The target was a GDSL esterase/lipase from Pentapetalae.

Target sequence: MSIDQVRAYVPDVLAQFKNTIKNVYSRGGRSFWIHNTGPVGCLPYIIELHKVTPDKVDKAGCSTPYNEVAKFFNHELKQAVVQLRKKLPLAAITYVDVYSAKYSLISQAHKHGKS

Starting minibinder sequence: DELEEAKKILKELKKGFKEFKKVYDGDEEEVKKFLEENPKFAELLDLGAIIVPADDDDDEDDEEIEEALLEFVLLHLRFAALFKS

Modelled complex:
């Protein structure tokens, strides 16, 4: 499946994400922890399976196109969280930025020679 | 068996998350430290947004909440498979 096709599925995934939270809330759930998507373009199996060319690799050694899909997902996810906070006033939603944390770790390891 | 894999993933997410919420204070540095110390938990977070209800009192025993979470984990498995095709 192409990267454009994966990107096209993002709205469906987020619709189900919102439905899942609404279902849990309707059953009494009130505290939710939302972890966003990590930098998938840095995953070893993504790099190995998808023959990433040098012009599409960033300074951390990660696939830029796949990380752009992850960033798109996370942008849309953050908007979904804003909507859910408005619709579910008794919910306490914590948004954890896994992408930034993992990308920072990967970038630091890459600068130090990967050893 | 897709359902059994989803149950295993959900169990591992709940387990790792119980430890994560004890140390998380809103700081990125705490997230980085926890992910470095818990690489298998970090791998579970690579494949899409993860919802963890954090109501500790009775949520573990609610079958309807468990079912909703399993449906979402199954969606994540389908989404992750798109990257492999």

Every structure here was predicted, and every binding outcome was computed from those structures rather than measured.

The first variant, V31K+F83T, changed two hydrophobic binder residues. V31 in helix 2 lay against target V96 and A101, while F83 in helix 4 sat among target V6, V40, I46 and Y66. The model expected binding to fall sharply relative to the starting design, which remained the baseline. The binder could no longer be placed reliably, so there were no new contacts to read. Either polar replacement may have spoiled a nonpolar contact.

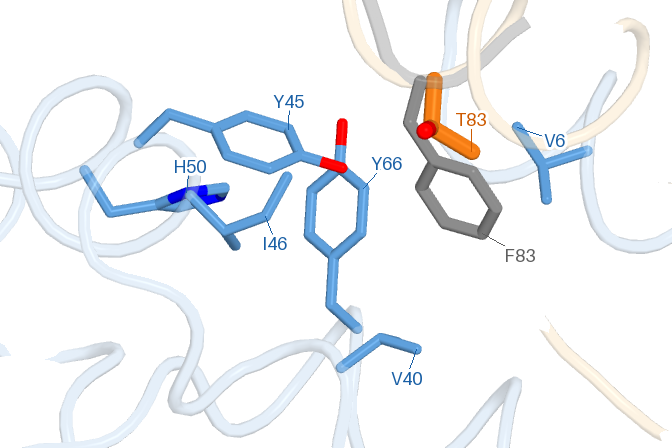
F83T near target V6, V40, I46 and Y66, with the old side chain gray, the new one orange and target residues blue. In every panel, a dashed line is a polar contact in that particular model; the discussion ignores those that don't recur across predictions.

In V52F+P53V+A68E+R78K, the binder's strand residue V52 had paired its backbone with target W33. P53 and A68 only grazed the region around target V24, and R78 had no lasting partner. Predicted binding improved greatly, and this became the baseline. F52 kept the pairing and reached target H35, V53 settled against target V24 and F32, and E68 hydrogen-bonded to target N23 while touching V24. K78 remained unengaged. Closer packing and the new hydrogen bond probably helped, though no mutation was isolated.

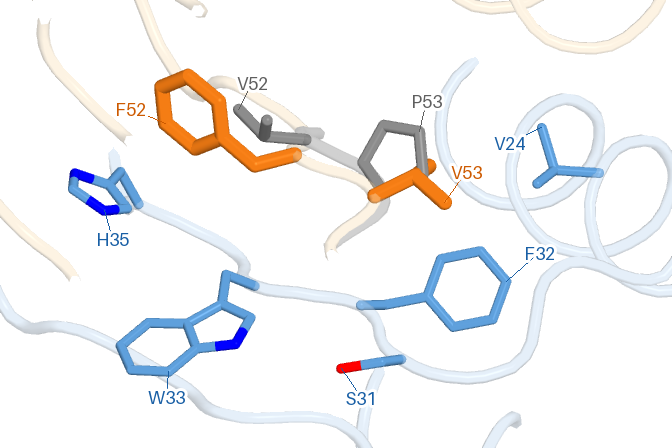
V52F+P53V beside target V24, S31, F32, W33 and H35.

E28V+L45Y+A49R+F83L spanned the interface. Binder E28 had touched target S100 and A101, L45 target V98, A49 target N36 and F73, and F83 target V6, I46 and Y66. With these mutations in the binder, predicted affinity fell steeply. Y45 gained a hydrogen bond to target H35, but V28 lost target S100, R49 lost the alanine's packing, and L83 lost target I46. A long, charged arginine may have fitted poorly where a methyl group had sat, and leucine may have underfilled the phenylalanine's site.

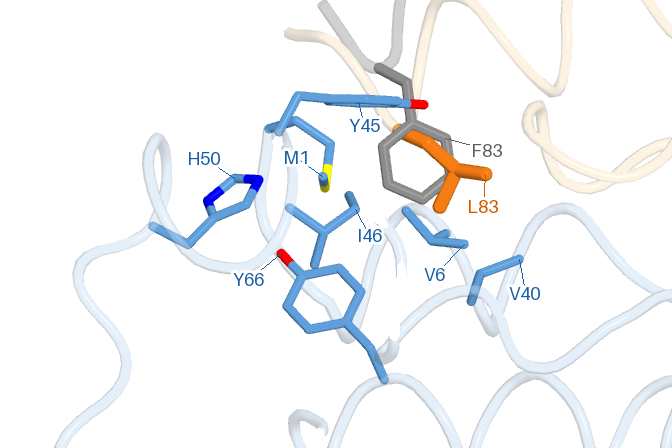
F83L among target V6, V40, I46, H50 and Y66.

K32Y replaced a helix 2 lysine that lay along target A101, S104 and L105 and hydrogen-bonded to S104. In the model, this variant performed on par with the baseline, and it was not kept. Tyrosine still touched target S104 and L105 without the hydrogen bond, suggesting that the bond mattered little or that the ring compensated for it.

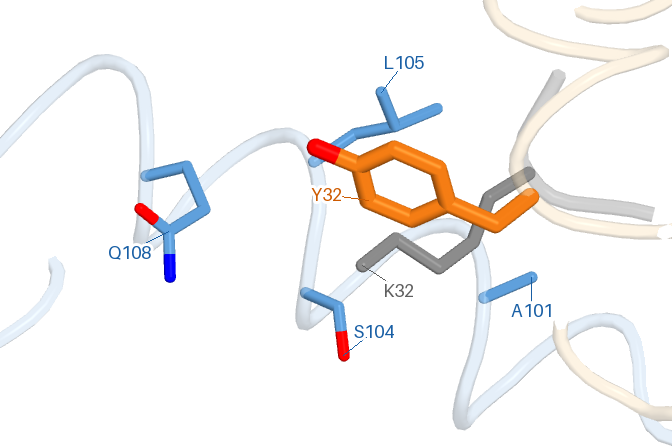
K32Y beside target A101, S104, L105 and Q108.

I50Y+F79W altered a loop residue whose backbone paired with target H35 and a helix 4 residue resting on target V6 and Y9. The model expected binding to rise, and both mutations joined the baseline. Y50 preserved the pairing. W79 hydrogen-bonded to the backbone of target V6 and spread across target Y9, V10, V13 and F73, while binder L45, L47 and G48 gained contacts with target G38, V40 and T37, respectively. Tryptophan offers both a broad nonpolar face and an NH donor, making it a plausible contributor, although it was not tested alone.

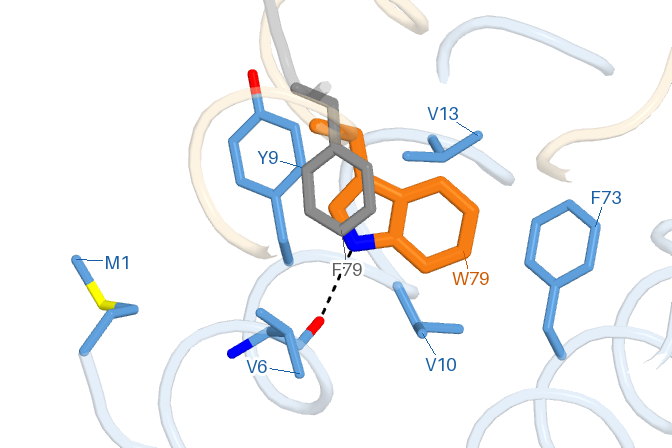
F79W among target V6, Y9, V10, V13 and F73.

A54D changed the alanine just past the binder's strand, whose backbone bonded to that of target S31. Predicted binding held, and the baseline stayed. D54 kept that bond and added one to target W33, but neighboring binder D55 lost packing against target R30 and S31. The gains and losses may have cancelled.

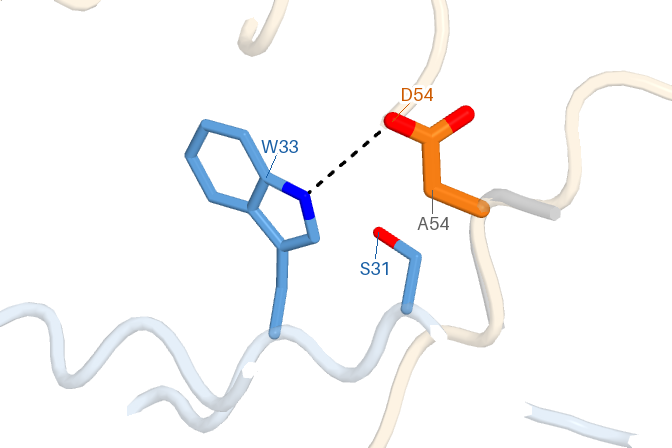
A54D beside target S31 and W33.

A54K put the opposite charge at the same position facing target S31. With lysine there, modelled affinity fell. K54 retained the backbone bond and leaned on target S31, but binder D55 lost its contacts with target G29 and R30, including a hydrogen bond. Since aspartate had been tolerated, lysine's length or positive charge may have disturbed this loop more.

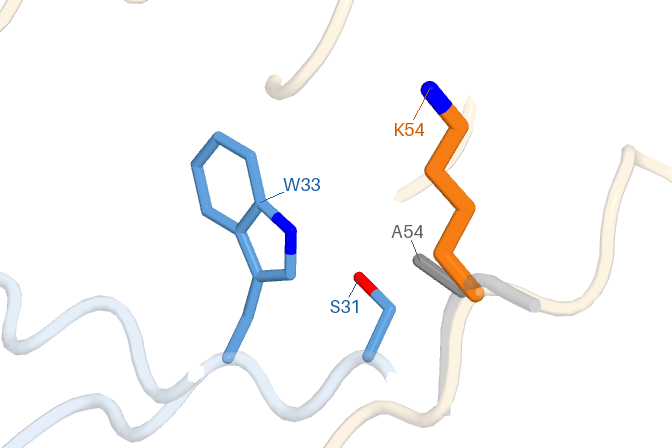
A54K beside target S31 and W33.

F52M+F83L removed two binder rings, one lying on target W33 and the other enclosed by target V6, V40, I46 and Y66. The variant was predicted to perform worse than the baseline. M52 kept its backbone pairing but stopped packing against target W33, and L83 no longer reached target V40. Both replacements were still hydrophobic, so the cost probably came from shape or size at one or both sites.

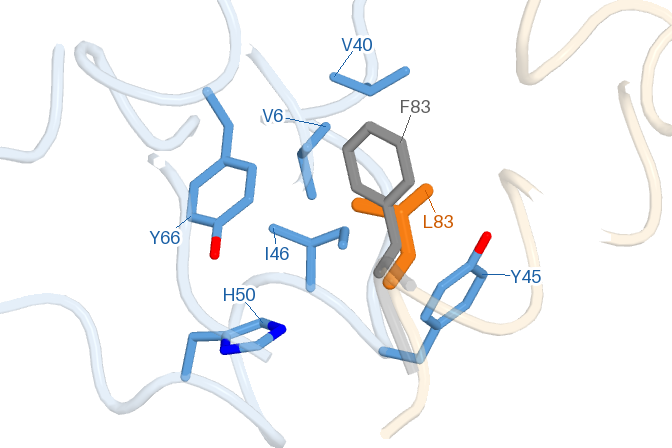
F83L with target V6, V40, Y45, I46, H50 and Y66.

F52N changed only the ring lying on target W33. The model expected binding to hold, and F52 stayed in the baseline. Like methionine, asparagine lost the packing and kept the backbone bond. This position therefore seemed to work mainly through its backbone, which made F83L the likelier cause of the preceding decline.

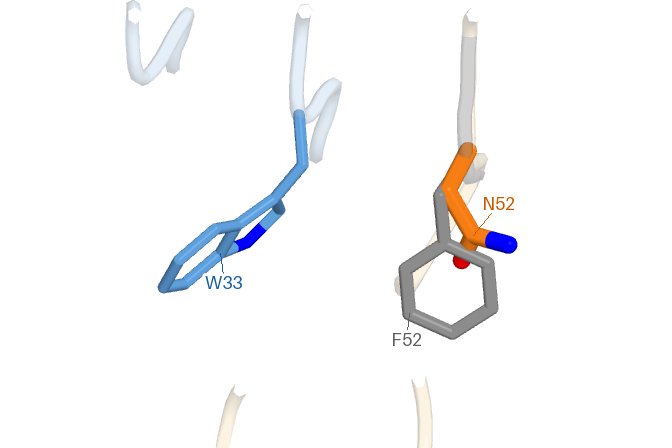
F52N beside target W33.

D46Q neutralized a binder loop aspartate that touched target L43 and formed a salt bridge with target K102. Computed binding worsened. Q46 made hydrogen bonds with target T37, G38 and P39 and still touched L43 and K102, but the salt bridge was gone, as was the bond from binder A42's backbone to that lysine. The added neutral contacts apparently could not replace the charge pair.

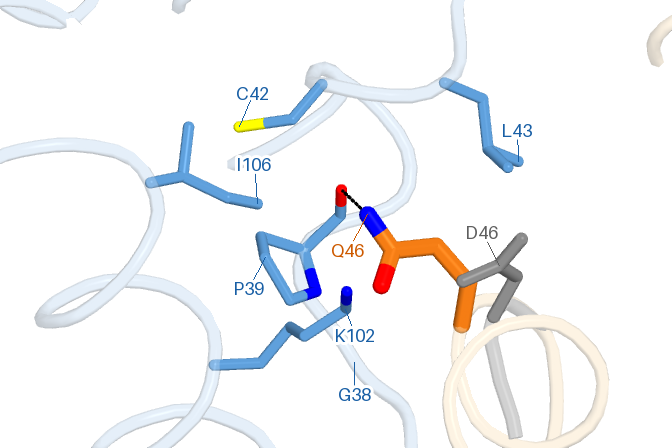
D46Q near target G38, P39, L43 and K102.

F20W+E68A enlarged a helix 1 ring lying against target W33, H35 and V96, and removed the glutamate bonded to target N23. With this pair in the binder, predicted affinity fell. W20 had the same partners as before, whereas A68 only brushed target T20, N23 and V24, and binder K21 lost target W33. The result fitted a useful role for E68, though crowding by tryptophan could also have contributed.

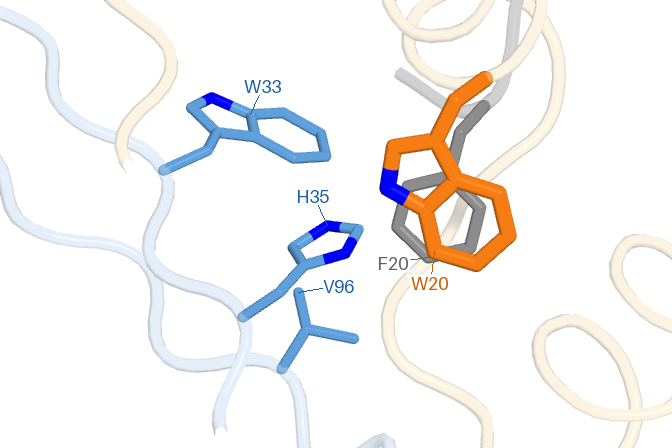
F20W against target W33, H35 and V96.

V31E+G48Y changed a valine touching target A101 and a loop glycine whose backbone hydrogen-bonded to target T37. In the model, the variant performed far worse than the baseline. E31 still touched target A101, but Y48 lost the glycine's bonds, and binder L35 lost target K102. Glycine allows backbone shapes that other residues resist, so tyrosine may have distorted the loop. A charge against the nonpolar target A101 may also have been costly.

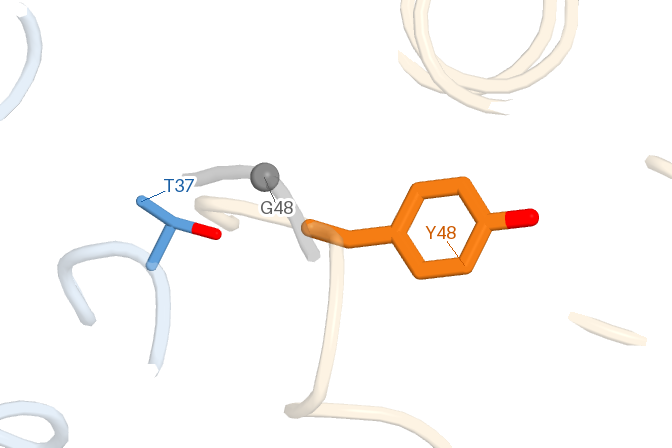
G48Y beside target T37.

In E36D+D46S+F52R+L75M, the original binder residues had respectively touched target L105, bridged to target K102, paired with target W33, and lain against target Y9, V13 and Q16. Predicted binding worsened. D36 and M75 kept their partners, and R52 kept its backbone bond but not the packing. S46 bonded to the backbone of target G38 but could not form the salt bridge. Given D46Q, that loss was the leading suspect.

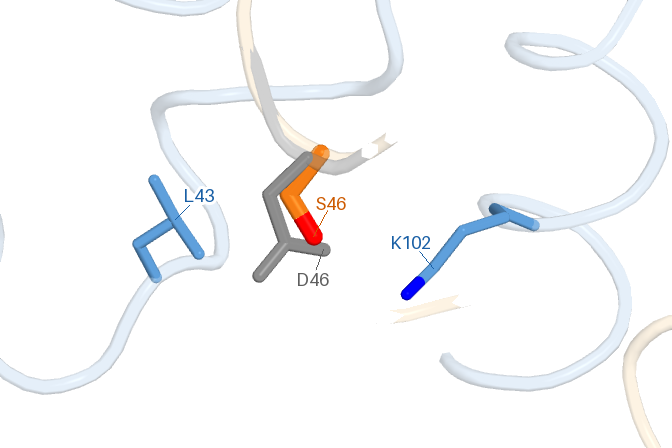
D46S near target L43 and K102.

E68L+L69M+F83L+K84I lay entirely in helix 4. Binder E68 had bonded to target N23, L69 had skimmed target T20, F83 had occupied its hydrophobic pocket, and K84 had rested on target Y45. With these mutations, modelled affinity dropped sharply. L68 stayed in contact without the hydrogen bond, and L83 lost target V40 and I46, while M69 remained peripheral and I84 kept target Y45. Losses at positions 68 and 83, both under suspicion already, may have added up.

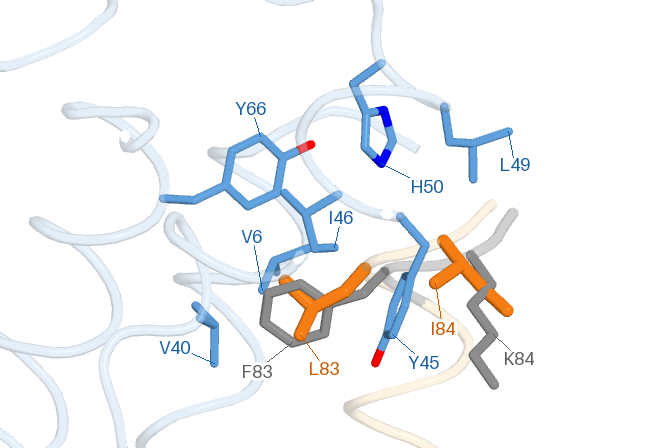
F83L+K84I among target V6, V40, Y45, I46 and Y66.

D46F+I65L+L75V+K84I replaced the aspartate paired with target K102, along with helix 4 residues touching target V24 and R27 (I65), target Y9, V13 and Q16 (L75), and target Y45 (K84). The variant was predicted to perform far worse than the baseline. F46 packed widely, against target P39, V40, L43, K102 and I106, but offered no charge. L65 lost target R27, and V75 lost target Y9. The missing salt bridge and looser helix packing probably outweighed the added nonpolar surface.

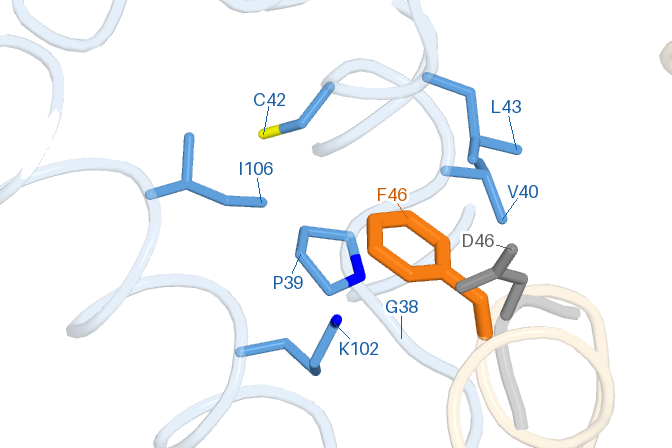
D46F among target P39, V40, L43, K102 and I106.

F72S put a small polar residue in place of a helix 4 ring touching target V13, Q16 and F17. The model expected binding to rise, and the variant became the baseline. S72 made only glancing contact with target Q16 and T20. Elsewhere, binder Y24 shifted from target V96 to T94, L45 gained target H35 and D46 gained a backbone bond to target T37, while binder F20 and Y50 each lost an interaction with target H35. These contacts did not clearly explain the gain, though removing the ring may have let the binder settle differently.

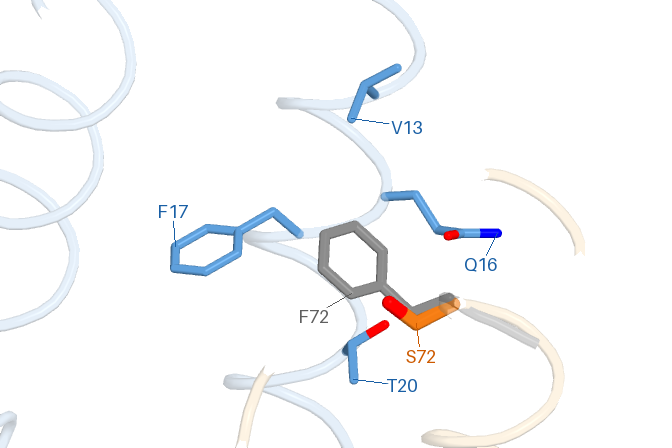
F72S near target V13, Q16, F17 and T20.

E64R+W79I reversed the charge of a glutamate salt-bridged to target R27 and shrank the tryptophan covering target Y9, V10, V13 and F73. Predicted binding worsened greatly. R64 placed its positive charge beside target R27, and I79 scarcely reached target V13, with no hydrogen bond to target V6. Repulsion and lost packing were both plausible causes, and their shares could not be separated.

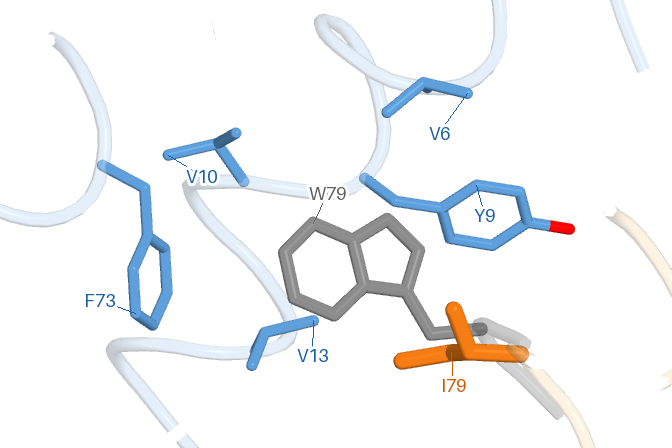
W79I among target V6, Y9, V10, V13 and F73.

The best design overall carried I50Y+V52F+P53V+A68E+F72S+R78K+F79W. Its interface was modelled with confidence, and its predicted binding was far better than that of the start.

Final sequence: DELEEAKKILKELKKGFKEFKKVYDGDEEEVKKFLEENPKFAELLDLGAYIFVADDDDDEDDEEIEEELLESVLLHLKWAALFKS

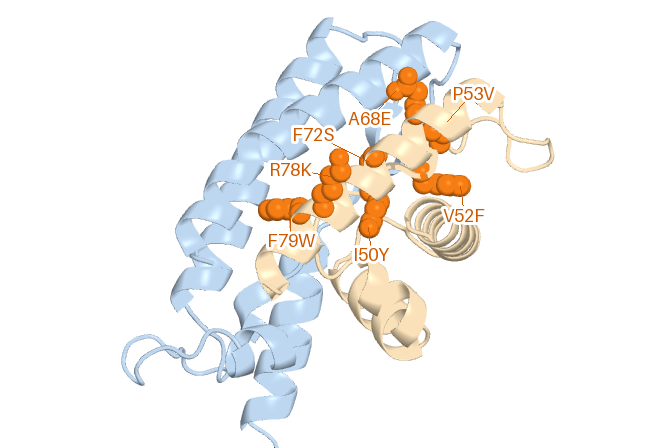
The final complex, with the target pale blue, the binder pale orange and side chains that differ from the start as orange spheres.

The predictions favored large aromatic residues at two positions in the binder's helix 4: tryptophan at 79, against target Y9, V10, V13 and F73, and phenylalanine at 83, among target V6, V40, I46 and Y66. Every variant that shrank either did worse, although each carried other mutations too. Bulk did not suit every position, since serine outperformed phenylalanine at 72.

They also favored acidic binder residues at 46, facing target K102, at 64, facing target R27, and at 68, bonding to target N23. Only the preference at 46 was shown by a single mutation. Along target S31 to T37, the favored designs relied largely on backbone hydrogen bonds, with glycine at binder position 48, alanine at 49, valine at 53 and some freedom of side chain at 52. The changes to avoid, on these predictions, were removing the charge at 46 and placing lysine at 54, and, less certainly, bulky residues at 48 or 49, a charge at 31 and a positive residue at 64.